The target is a DUF1697 domain-containing protein from Henriciella, possibly a single domain of it, and the binder is a 126-residue nanobody, numbered sequentially rather than by an antibody scheme.

Target: MNQWVVFLRGVNVGGNNKLPMKPLRDAMEAAGFEDVQTYIQSGNIVFRSSHASADAVGKAVTKLIEGAFGFAPRSHVRSADQLSRAIADNPFATKAQNDPKTVHVFFLAEAPGHKADLDAIYDLRAKSERTELIDDVFYLYAPDGIGRSKLVAQIEKWIPVPMTERNLRTVLAVHAMAATEGS

Starting design: EVQLVESGGGLVQAGDSLRLSCTASGRTDSIYAMAWFRQAPGKEREFVSVINMKNGGPDYADSVRGRFSISADSAKNTVYLQMNSLKPEDTAVYYCAVQTRSLLPEIEDDSYYGHWGQGTQVTVSS

Co-folded model of the target and the binder:
Amino acid sequence: MNQWVVFLRGVNVGGNNKLPMKPLRDAMEAAGFEDVQTYIQSGNIVFRSSHASADAVGKAVTKLIEGAFGFAPRSHVRSADQLSRAIADNPFATKAQNDPKTVHVFFLAEAPGHKADLDAIYDLRAKSERTELIDDVFYLYAPDGIGRSKLVAQIEKWIPVPMTERNLRTVLAVHAMAATEGS
Amino acid sequence: EVQLVESGGGLVQAGDSLRLSCTASGRTDSIYAMAWFRQAPGKEREFVSVINMKNGGPDYADSVRGRFSISADSAKNTVYLQMNSLKPEDTAVYYCAVQTRSLLPEIEDDSYYGHWGQGTQVTVSS
């Protein structure tokens, strides 16, 4: 039995892709996922499963949501250990010590390799923004928020792999939920 | 450049209703969604409600779902928050905020909102 974290892409976004969290937890438990927890409305799910891989977990979750709720959001899956590693690798932990919402963590479906145009990303940064790509995680320090960020508006053009983003406060809360289950 | 003006705050008793409004001016053609956040003394700013200005689709924080209702007059670039069955826990400064981008992943994350009002105080006494 492994501890898994799923970040859903594009749920509960301004009247689109409605996914009530309690019915989701109930449907997942009925389908055999164990100790299902969710955090806020953006589709952050922590659970245990005997599925052999992240790919198997992601397909199972997306299929369940399609059957029960009528749409198929992409599932970005991390093991509890992978999530711990992503947090430990965050190069902006000191900068965001007192305000973790200033760090935005983009979970990529795969390490982009040569597909990423990091020079283009660098050129799009605001003066206050800092970035780092580490394996399949892209970190953005944005102390002024991302509501006007040119980089965020174009990130999928220059890092063309499926992705979903969460701020670090959400990531830390989800990690704490996964750690509690593992203790 | 988008400017936001909130109004309608005040002092009310528990169980009362209050209606907030927020009007956007300036470059309003770029507005995708308008939202309400609130901040109580000593607490972090938290999401209350959002409405998609393109399709009218609303969403709510669980703590207000069923009691609060958001609506929009898109012709006036104005949103309303109808707050019913008010509780002392609803006491806060209420802020209007705007997204000018579609499909940001976390509607509850205030860092996604690029334009903010000055806030209006709502106080609910027992």

The starting design sits against the target mainly through CDR3. Binder E106 forms a salt bridge with target R166 and hydrogen bonds to N167 and T170, while binder Y112 rests against target H104, I146 and E165. Binder R101 and S111 hydrogen bond to the backbone of the target loop around G147. All structures and outcomes here are computed predictions, plausible but untested by experiment. Each design is compared with the parent sequence, the best so far, and mutation positions always refer to the binder.

What does P to K at position 105 do?

Result: Predicted binding is weaker. The proline only grazes the target, whereas the lysine brings a positive charge close to target R9, which probably repels it. Binder R101 also loses hydrogen bonds to target G147 and S149.

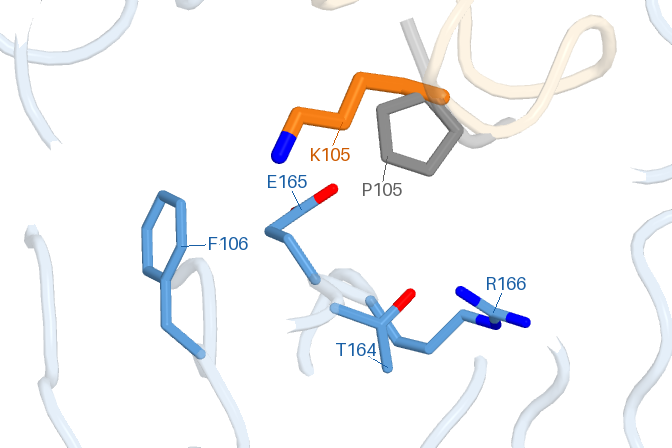
P to K at position 105 near target E165 and R166, with the old side chain gray, the new one orange and target residues blue. Throughout, dashed lines are the polar contacts of just the one model drawn; some don't hold up in repeat predictions, and the text doesn't count them.

What about Y to H at position 32?

Result: Predicted affinity is about the same, and the parent stays. This CDR1 tyrosine just brushes target N16 and the histidine makes no lasting contact, so little seems at stake.

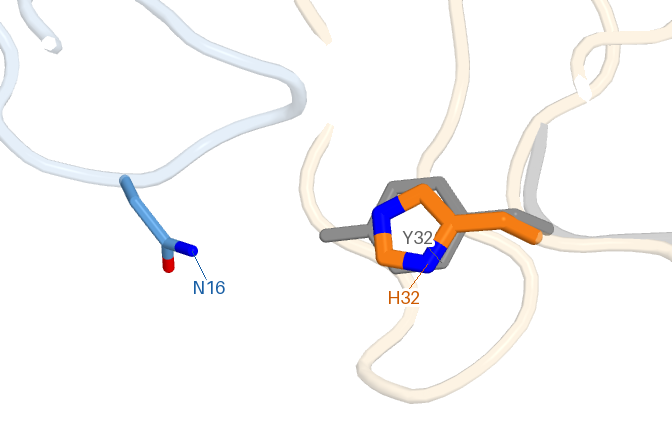
Y to H at position 32, beside target N16.

What follows from D to Y at position 59, R to Q at 101, E to S at 106 and G to Y at 114?

Result: The calculation strongly disfavors this design and cannot place it reliably. Serine lacks the charge and reach with which binder E106 engages target R166, N167 and T170. That is a plausible cause, but the other mutations may contribute.

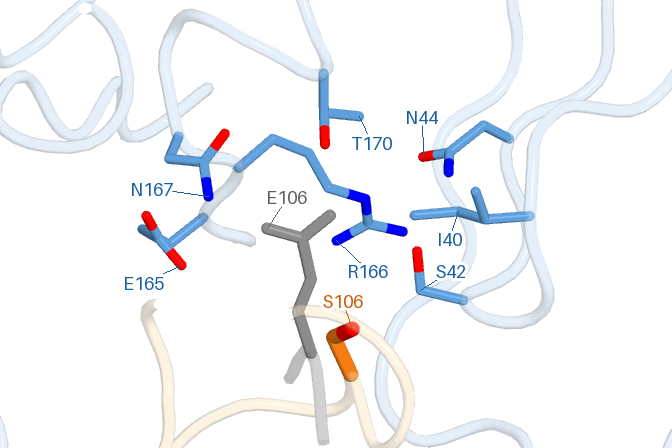
E to S at position 106, with target R166, N167 and T170.

How does the binder fare with P to A at position 58, I to T at 107, Y to D at 112 and Y to K at 113?

Result: Predicted affinity falls sharply, and no dependable pose emerges. In the parent, binder I107 lies against target V13 and binder Y112 covers target H104 and I146. The replacements offer less nonpolar surface, and aspartate might repel target E165.

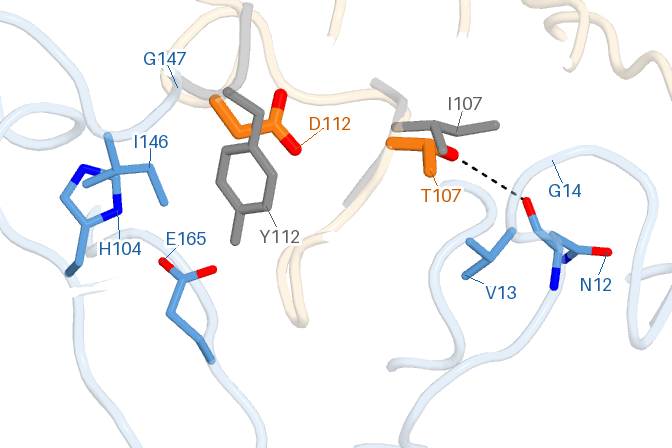
Y to D at position 112 and I to T at 107, with target V13, H104, I146 and E165.

What if T to L at position 100 joins E to K at 106, E to A at 108 and D to S at 109?

Result: Predicted binding is much weaker, with the placement uncertain. The design removes acidic side chains from positions that contact target Q41, R166 and N167. A lysine facing target R166 would turn attraction into repulsion, though that effect is not isolated.

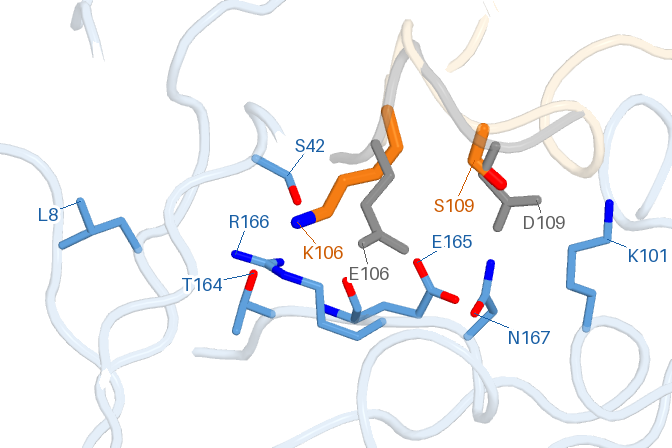
E to K at position 106 and D to S at 109, laid onto the parent's pose near target K101, R166 and N167.

What is the effect of S to N at position 111?

Result: This mutation is expected to enhance affinity, and it enters the parent sequence. Asparagine gives up the serine's hydrogen bond to target H104 but settles against target G145, keeping the backbone pairing with I146 and G147. Binder D109 also gains a salt bridge to target K101. The slightly longer side chain seems to fit this loop better.

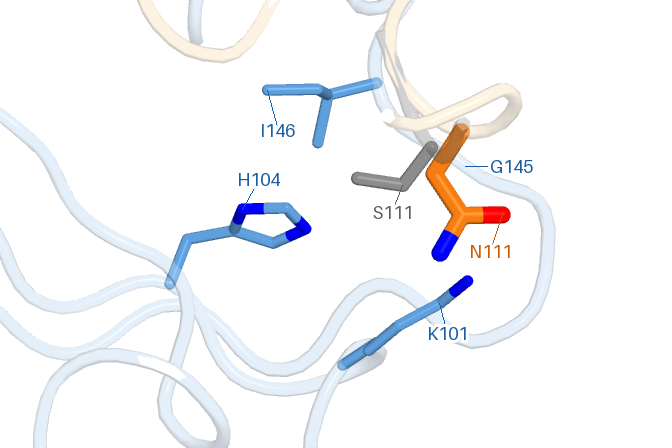
S to N at position 111, with target K101, H104, G145 and I146.

What happens with S to A at position 102 and N to W at 111?

Result: Predicted affinity drops steeply. Alanine merely skims target V13, while tryptophan spreads over target K101, T102 and P143 to G145. Binder E106 loses its hydrogen bond to the target N167 backbone, so the bulky ring may be unsettling CDR3 despite its added contact.

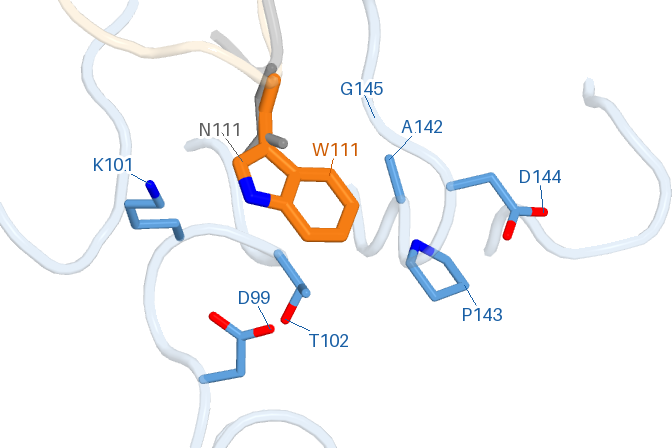
N to W at position 111, with target K101, T102 and P143 to G145.

How do N to D at position 55 and P to T at 58 compare with the parent?

Result: Predicted binding is essentially unchanged, and neither is kept. In CDR2, aspartate trades a hydrogen bond with target N16 for one to the G15 backbone, apparently an even exchange. Position 58 still bonds to target K18.

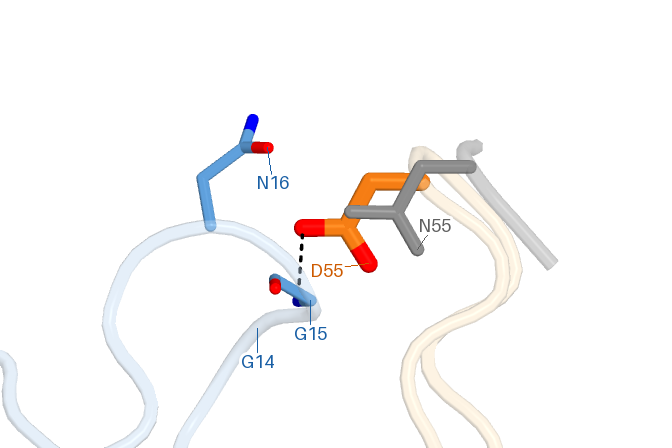
N to D at position 55, with target G14, G15 and N16.

What comes of R to Y at position 101, D to W at 110, Y to F at 112 and Y to R at 113?

Result: The design is heavily disfavored by the calculation, which finds no trustworthy pose. It removes the groups that bond to target G147, K101 and E165, and any of these losses could matter.

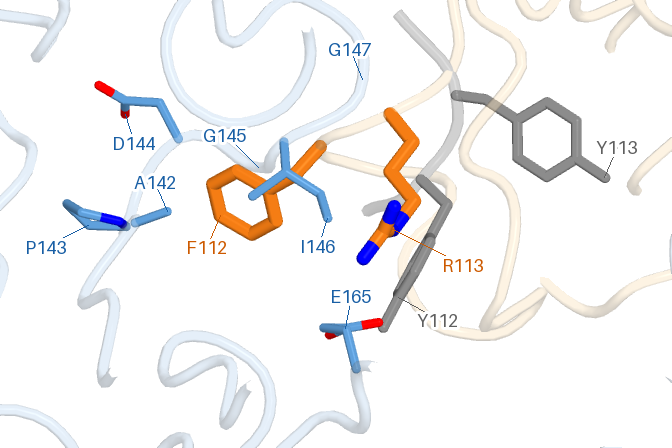
Y to F at position 112 and Y to R at 113, laid onto the parent's pose near target I146, G147 and E165.

And P to T at position 58 alone?

Result: The calculation shows no real preference, so proline stays. Both residues reach target K18 through their backbone, which likely makes the side chain unimportant.

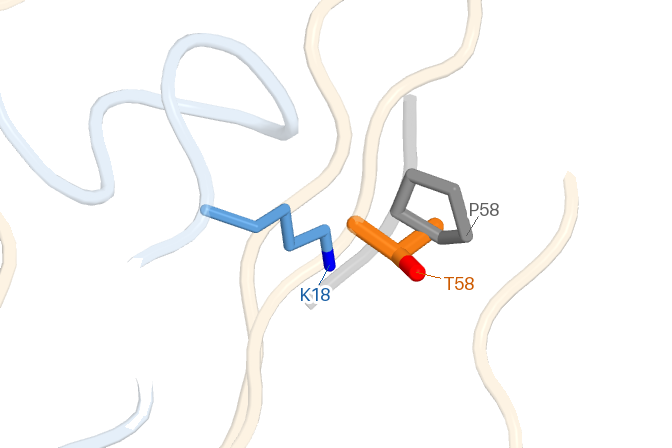
P to T at position 58, beside target K18.

What do R to N at position 101 and P to S at 105 do together?

Result: Predicted binding is stronger, and both mutations are carried forward. Serine adds a hydrogen bond to target R166, which proline's side chain cannot make. Asparagine gives up the arginine's bond to target G147 and only grazes V152 and A153, while binder L103 gains contact with target F106 and M163. The loop appears to reseat, and neither mutation can be credited alone.

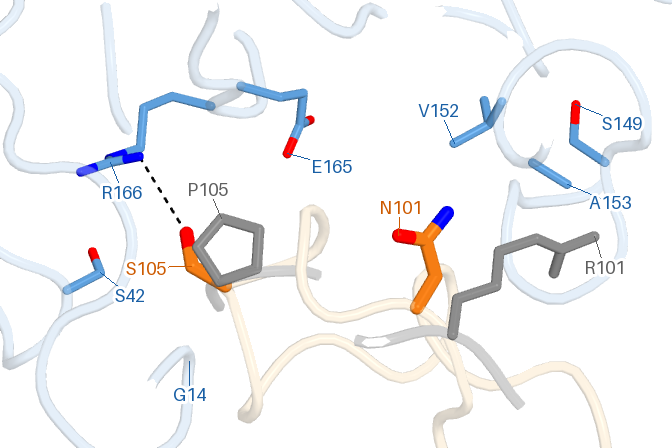
P to S at position 105 and R to N at 101, with target V152, A153, E165 and R166.

Does S to I at position 30 matter?

Result: Predicted affinity holds roughly level, and the parent is retained. Neither side chain makes lasting contact with the target.

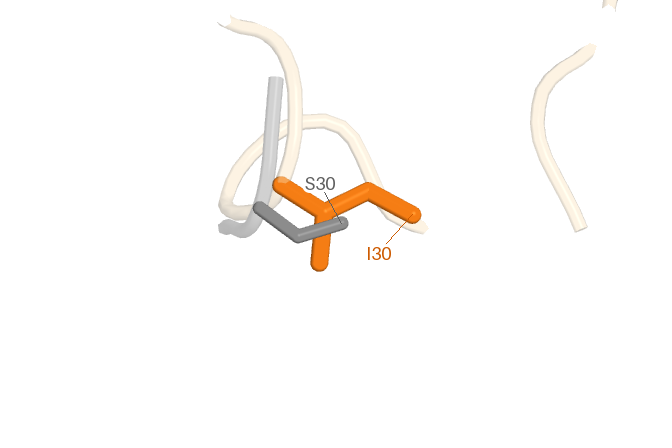
S to I at position 30, with no target residue close enough to draw.

What about L to N at position 104, S to Y at 105, Y to H at 112 and Y to S at 113?

Result: These mutations are expected to reduce affinity greatly. The pose shifts, and position 104 leaves target I146 and V152 for V13. Tyrosine at 105 lies against target R9, T164 and E165 without the serine's bond to R166. Histidine at 112 still bonds to target E165 but loses H104 and N167. The losses probably compound.

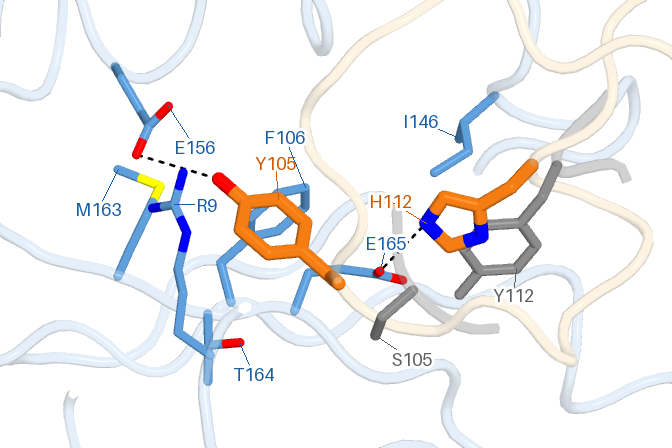
Y to H at position 112 and S to Y at 105, with target R9, I146, T164 and E165.

How does N to K at position 111 with Y to F at 112 turn out?

Result: Predicted binding is far weaker, even though the lysine gains a salt bridge to target D99. Phenylalanine keeps much of the ring contact but loses the hydrogen bonds to target H104, E165 and N167. This suggests the tyrosine hydroxyl matters, although the lysine may share the blame.

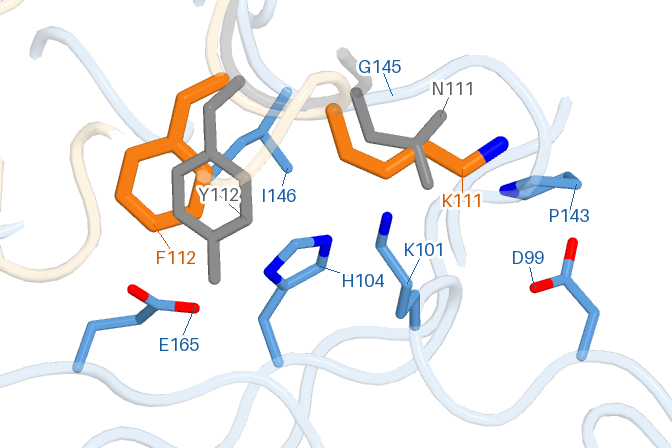
Y to F at position 112 and N to K at 111, with target D99, H104, I146 and E165.

What changes with N to T at position 101 and S to K at 105?

Result: Predicted affinity falls a long way. Threonine makes no lasting contact, and lysine loses the serine's hydrogen bond to target R166, only brushing V11 and S42. As with the earlier lysine here, a long positive side chain seems ill suited to this arginine-flanked site.

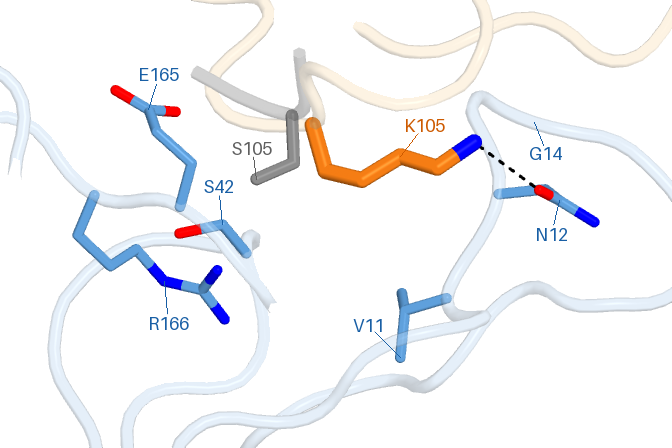
S to K at position 105, with target V11, S42, E165 and R166.

What is the outcome of N to D at position 55, L to I at 103, S to A at 105 and Y to L at 113?

Result: The calculation disfavors this design. Aspartate engages target G15 and N16, and isoleucine extends its contacts to target R9 and E156. Alanine, however, cannot keep the serine's bond to target R166, and binder D109 loses its bond to target N167. These polar losses may outweigh the gains.

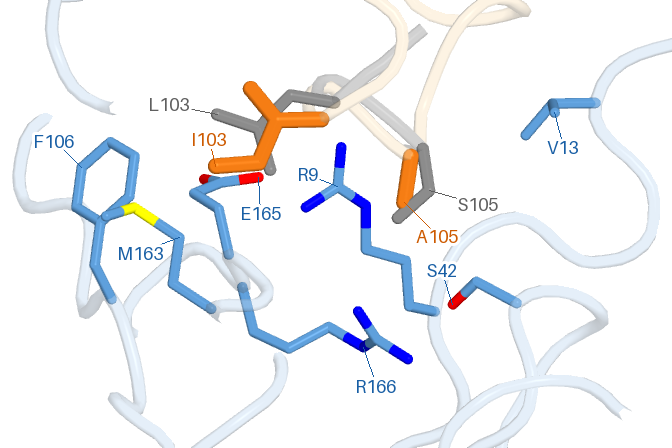
L to I at position 103 and S to A at 105, with target R9, F106, M163 and R166.

What results from S to I at position 30, N to D at 55, T to L at 100 and L to V at 104?

Result: Predicted affinity rises, and all these mutations are kept. Aspartate nestles against target G15 and N16, hydrogen bonding to the latter. Isoleucine stays clear of the target, leucine grazes target G147, and valine gives up target I146 and V152. Binder S102 now bonds to target R9, and binder S105 switches its bond from target R166 to E165. Aspartate at 55 brought no net gain in earlier designs, so the benefit may come from CDR3 resettling or from the combination.

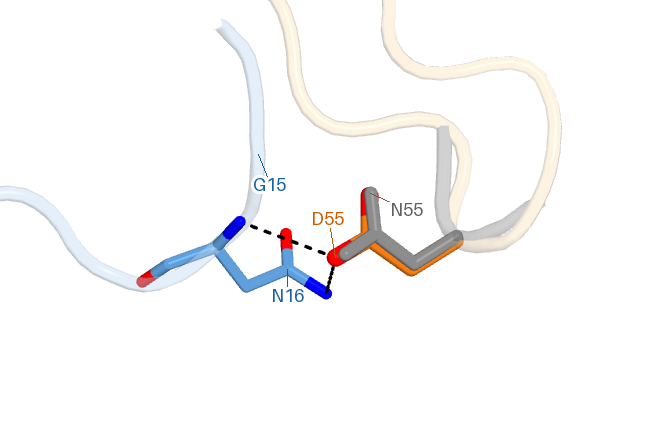
N to D at position 55 beside target G15 and N16, with the old binder laid onto the new pose.

This last design is the best overall, with a confidently modelled interface and much stronger predicted binding than the start.

Final design: EVQLVESGGGLVQAGDSLRLSCTASGRTDIIYAMAWFRQAPGKEREFVSVINMKDGGPDYADSVRGRFSISADSAKNTVYLQMNSLKPEDTAVYYCAVQLNSLVSEIEDDNYYGHWGQGTQVTVSS

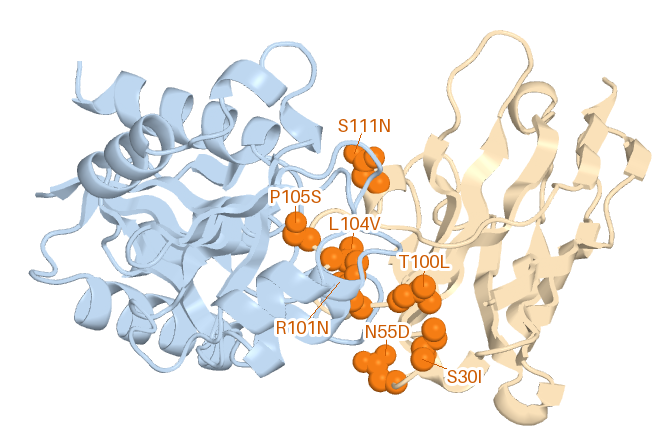
The final complex, with the target pale blue, the binder pale orange and side chains that differ from the start as orange spheres.

For this target, the predictions favor a CDR3 that pairs its backbone with target I146 and G147 and offers hydrogen bonding groups to the stretch from E165 to T170. On the binder, that means asparagine at 111, tyrosine at 112, glutamate at 106 and a small polar serine at 105. Binder I107 supplies nonpolar contact with target V13, D109 pairs with target K101, and CDR2 lies along target G15 to K18. The support for positions 106, 107, 109 and 112 comes from their contacts and from designs with several mutations at once.

The predictions argue against lysine at 105 and, less directly, against a positive charge at 106, large side chains at 105 or 111, and replacing the tyrosine at 112. Positions 30, 32 and 58 tolerate the single mutations tried, with little predicted gain.